# Shaping a minibinder against an aminopeptidase

The surface covered by the binder consisted of an exposed strand, a neighbouring helix rich in polar and basic side chains, and a charged patch on the strand's other side. It belonged to an aminopeptidase from the Terrabacteria group, possibly a single domain of the enzyme.

Target sequence: MNKFQETIAKIMINNFSLDKSTAILVLTDKSTVKLGQKFRAALVKEEYLADIVIMEDRTKSGEEPPKEAAEKMLNYGLVFCLTKHSLTHTVARKNANSNGIGVITMPGITEDMFLEGAMSADYSLVKKETLEMTTKLTNAKKVIISTGNELKLTIPVEGRKGVPSTGVFKEKAASGNLPSGEAYIAPIEGIAEGKIEINGSIAGIGLLDSPVVLSIEKGRLVSASGESGDQLLSLLGMDDGRMLCELGIGTNHAARLTGNILEDEKAYNTIHVAFGSNHTFGGTIKTNVHIDCVTKEPEMEWEF

Starting binder, 79 residues: MNYEDLQKLELARIGQEQYGLDVRYNPRTGVIILAINDRGPERPRLNRIFDALLPGFIAAIEREQARRDRDRDRDRDRR

The two are predicted to dock like this:
């Protein structure tokens, strides 16, 4: 059995409680179809009932799949979305969940994630560490992040609830990402202060050749260094897109920094700060952007 | 996608009638459905049939994408 096959076999046994009679759909797009076909074939080899639907690429995260694809999802108990852009925040995903159907979104998934990356993690450990970190975030009043040469960012979180993304889906009609492994929280809007050095990656930009220093005043990104910083500011726009909306902590020991945000933000010993929308996980910001900035090896001080 | 690959309509029709296959291509939306309605004891054999067919469908998708990219480039140049 090759490594790709082994990883999928382990995921299906360890991350789900699915009997073999449950019909599975692999929903994929033209950019991802070769991997989608391999994924379906691996499920079939493990004796699952797996079909495939192929659609044109969406143009952005949250764009609805075509009506025929959305309707076909309703014939299954579990749907895996191997697509270029995320279907997480779509009516199609919410409708499938409301009909008792599990939906796992895998935007930007690559084959190597199954071989030596985040899909190959020990998900019992990922779950344990994610839940522990989620509890820590929920109980904290604030988190102080030290990066670079003594840069500090103070992020108040008091009264907010941490959110686990464990990658383990034992309940009916579950939804979430694979690969997974993060705990995150919506900070108190409008009061974070300080600076943070981003040395990993920025969603929409990729791996960073040199660090980017972000300056935050009253919870708002007011400056970002260098060409990559200018690019980030352009992507966020001028208004609520610049509000600090998330602190996340990676918990997946097999996840790597490659410039692919699906995996990057899950990497153990990283954090990410995001700017834009957070109304879906307990915040108050509703806007059309959400951009994660991943940094490696921060020092964190917790106030409880 | 090469339409002749999908327009082996007789094979798809036979599959739908005799094996419970749901094989569809909508050229307006670009959606391709490759599903097996039979969930009983024949399903493992039908899965092997689909595994044999999928590389051909992938190749046809790649050819169609390349054709559409060339057509969009030609149409852009005519603007």

All structures and effects described here came from computation, and none was measured by experiment.

The binder's second strand paired with the target's strand through backbone hydrogen bonds, I32 to target I54 and L34 to target I52. Its second helix lay along the target helix running from K30 to V44. Each variant carried one swap and was compared with the template, the best design up to that point.

## The second helix

R68M was predicted to leave the complex about as stable as before. Binder R68 had formed a salt bridge with target E56 while sitting near the like charge of target K30, whereas methionine made no lasting contact. Losing an attraction and a repulsion together may have evened out. The starting design remained the template.

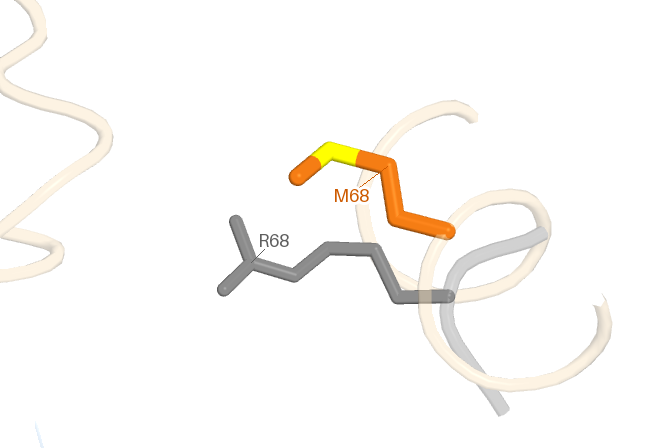
R68M, with the old binder laid onto the new pose, the old side chain in gray and the new in orange; no target residue (blue in these close-ups) is near enough to be drawn. Here and below, any dashes link polar atoms that lie close in one sampled model; the text counts only contacts that most of the models share.

With F50E in place, the binder was expected to bind far worse, and the swap was discarded. Binder F50 had rested against target R40, but the variant could not be placed reliably on the target, so its contacts were unknown. Although glutamate might have paired with arginine, it plausibly suffered from bringing a negative charge into a sheltered spot near target D51.

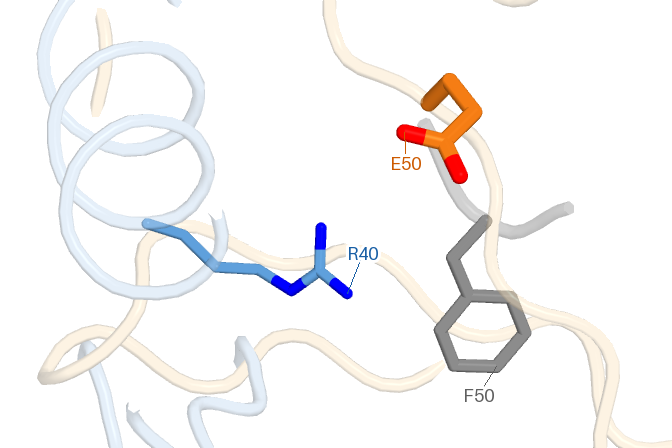
F50E beside target R40, with the variant laid onto the earlier design's pose.

When P55E was introduced, predicted binding improved greatly. The proline had made no consistent contact, while the glutamate formed a hydrogen bond with target Q37. Elsewhere, binder N47 gained a hydrogen bond to target R40, and binder R39 to the backbone of target S21, while binder R43 lost its bond to the backbone of target A50. Proline lacks the amide hydrogen that a regular helix needs, so its removal may also have helped the helix settle. This variant became the template.

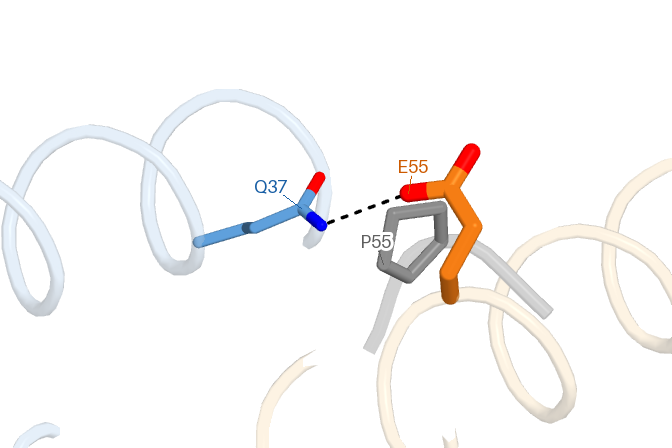
P55E and target Q37.

F50L made little difference to the modelled stability of the complex and was not kept. In the new template, the binder's phenylalanine touched target R40, D51 and I52. Leucine retained only R40, while binder N47 picked up packing against target V44. An aromatic ring was apparently dispensable here.

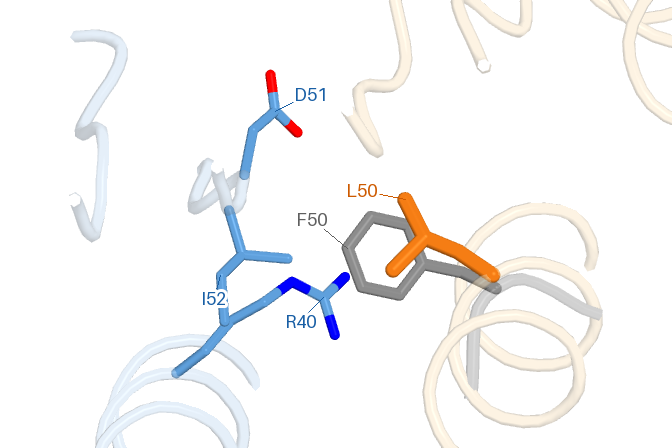
F50L with target R40, D51 and I52.

Carrying A59D, the binder was predicted to bind about as well as the template, which stayed in place. Neither alanine nor aspartate engaged the target, suggesting that the added charge lay outside the interface.

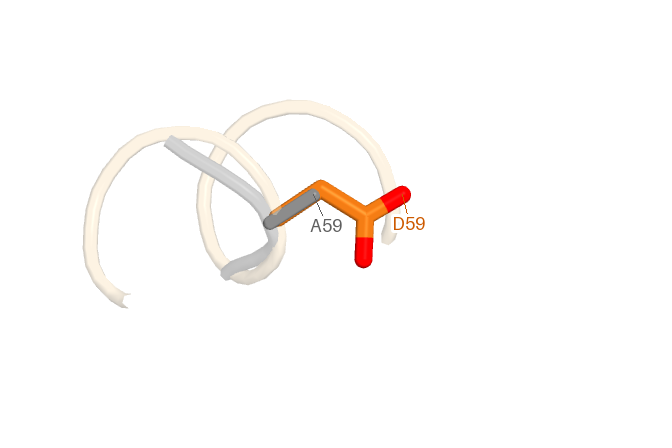
A59D, with no target residue near enough to be drawn.

Introducing I49V improved predicted binding. Neither residue had a persistent contact with the target, so direct contacts did not explain the gain. Farther away, binder E64 formed a salt bridge with target K30, although binder K8 also came near that lysine's like charge. The smaller side chain may have altered how the helix sat within the binder. The template now carried P55E/I49V.

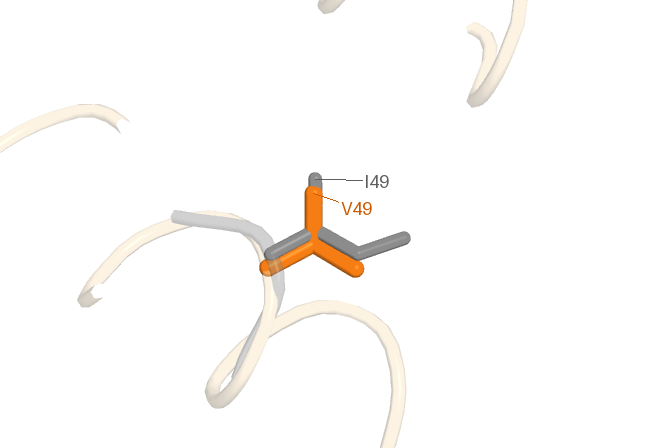
I49V, with no target residue within drawing range.

I58L left the complex's computed stability essentially unchanged and was set aside. The binder's isoleucine had lain against target V33, K34 and Q37, and leucine kept V33 and Q37. Long polar side chains have hydrocarbon stems, which probably helped make this patch suitable for either isomer.

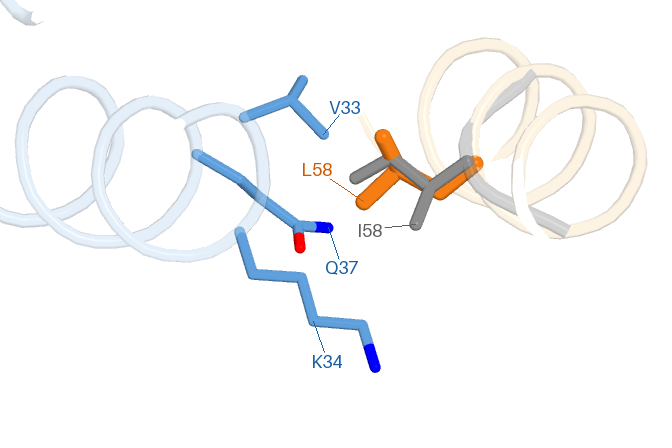
I58L against target V33, K34 and Q37.

With E55Y, the binder was expected to bind much as before, so glutamate stayed. Tyrosine only grazed target Q37, and the hydrogen bond disappeared. That this cost so little suggested that the earlier gain at binder position 55 owed more to removing proline than to the bond itself.

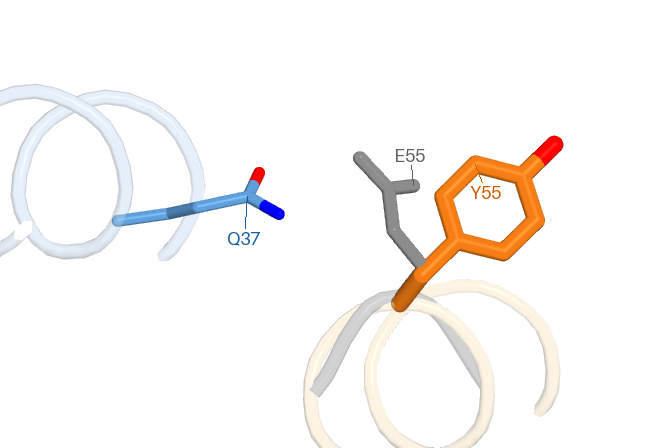
E55Y beside target Q37.

When F50Q entered the template, predicted binding hardly moved, and the swap was not retained. Glutamine gave up the ring's contact with target I52, but still leaned on target R40 and formed hydrogen bonds with both R40 and target D51. Binder R43 gained a salt bridge to target D51, while binder R39 and N47 lost their hydrogen bonds. A neutral amide can both donate and accept hydrogen bonds, which may explain why it was tolerated between opposite charges.

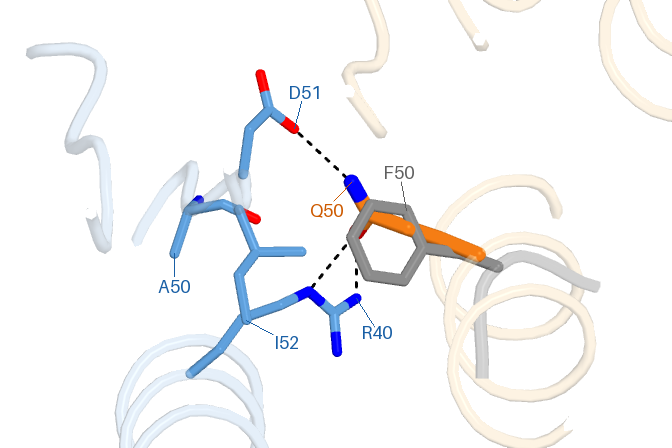
F50Q among target R40, A50, D51 and I52.

## The second strand and the loop before it

V31A was predicted neither to stabilize nor to destabilize the complex appreciably, and valine was kept. Binder V31 had touched target P66 and E68, whereas alanine reached only E68. The contact with the proline therefore seemed to contribute little.

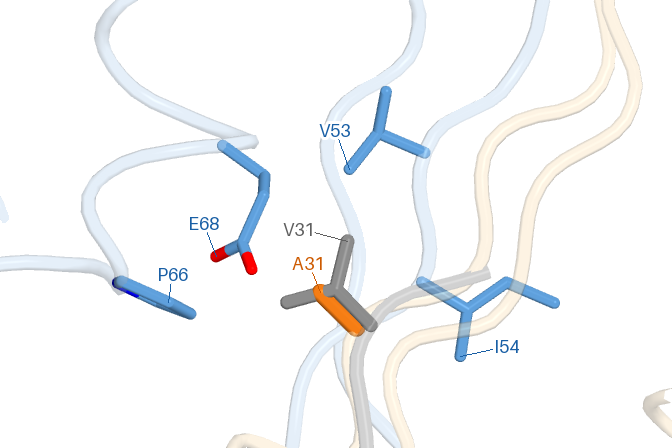
V31A with target V53, I54, P66 and E68.

With T29S in its loop, the binder had about the same predicted affinity, and the template was unchanged. Serine preserved the threonine's hydrogen bond to target E68 but lost the packing against it. The hydroxyl group, a natural partner for a carboxylate, evidently sufficed without the methyl.

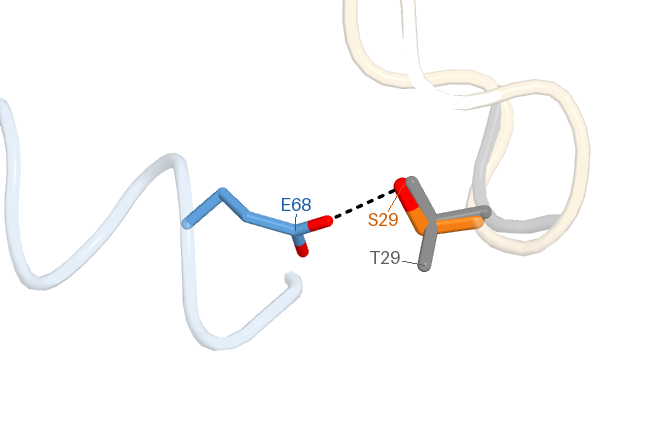
T29S and target E68.

Introducing L34I left modelled binding essentially as it was, so leucine remained. Both binder residues packed against target I52 and paired with its backbone. Strand pairing uses main-chain atoms, and isoleucine suits strands well, which probably made the exchange easy.

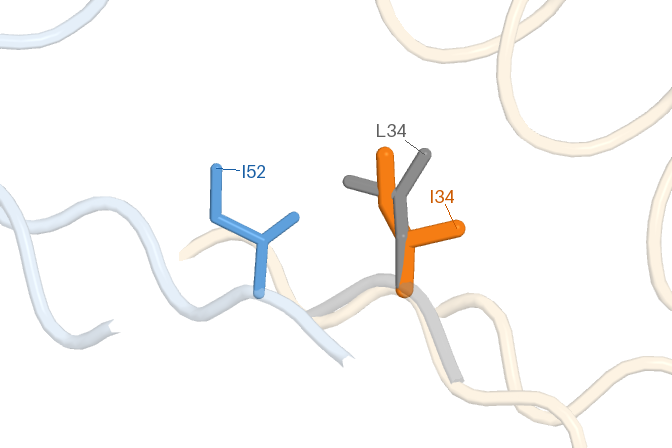
L34I against target I52.

## The helix around target L49 and R40

R43T had no clear effect on the predicted stability of the complex and was not adopted. In the template, binder R43 lay against target L49 but also near the positive charge of target R40. Threonine made no sustained contact, and binder R39 lost its hydrogen bond to the backbone of target S21. Relief of repulsion may have offset these losses.

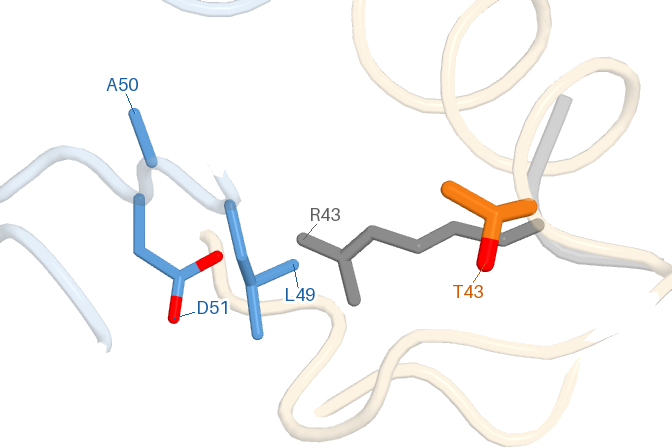
R43T near target L49, A50 and D51.

With F50M in place, the binder was predicted to bind worse, and phenylalanine was retained. Methionine touched target R40 but no longer target D51 or I52. Leucine had done the same without penalty, so these contacts alone could not account for the decline. This variant also lost the hydrogen bond from binder E55 to target Q37 and the packing of binder I61 on target I54, hinting at a shift along the helix.

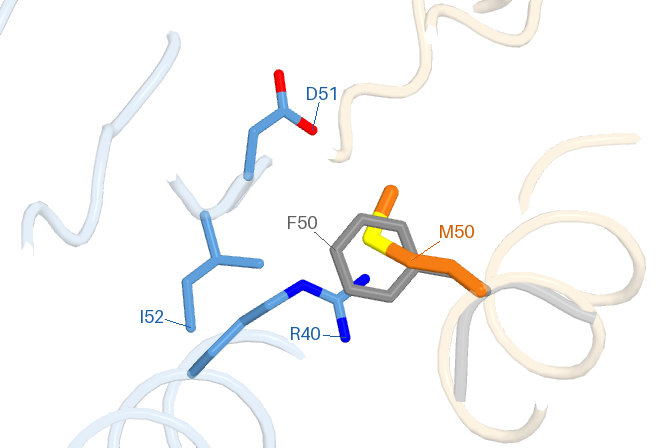
F50M with target R40, D51 and I52.

## What the surface asked of a binder

The best design overall carried P55E/I49V and was predicted to bind far better than the start, with a confidently modelled interface.

Final binder: MNYEDLQKLELARIGQEQYGLDVRYNPRTGVIILAINDRGPERPRLNRVFDALLEGFIAAIEREQARRDRDRDRDRDRR

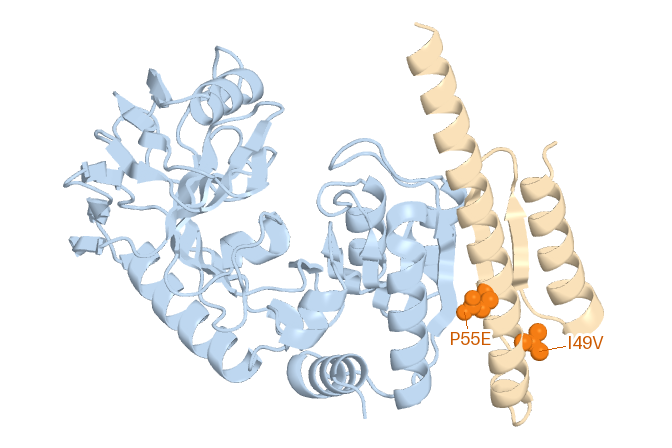
The final complex, with the target in pale blue, the binder in pale orange and the side chains changed from the start as orange spheres.

The predictions favored a binder whose I32 and L34 paired with target I54 and I52, and whose nonpolar L54, I58 and I61 lay along the target helix. Around this core, binder D22, D51, E62 and E64 met target K72, R40, K34 and K30, respectively, although these salt bridges were never tested by a swap. Either leucine or isoleucine served at binder positions 34 and 58, and either threonine or serine at 29 supplied a hydroxyl for target E68.

Binder position 50, facing target R40, was predicted to accept phenylalanine, leucine or glutamine. Position 55 did well with glutamate or tyrosine, and position 49 preferred valine to isoleucine despite lying off the interface. The choices to avoid, on these predictions, were proline at 55, methionine at 50 and, most of all, glutamate at 50.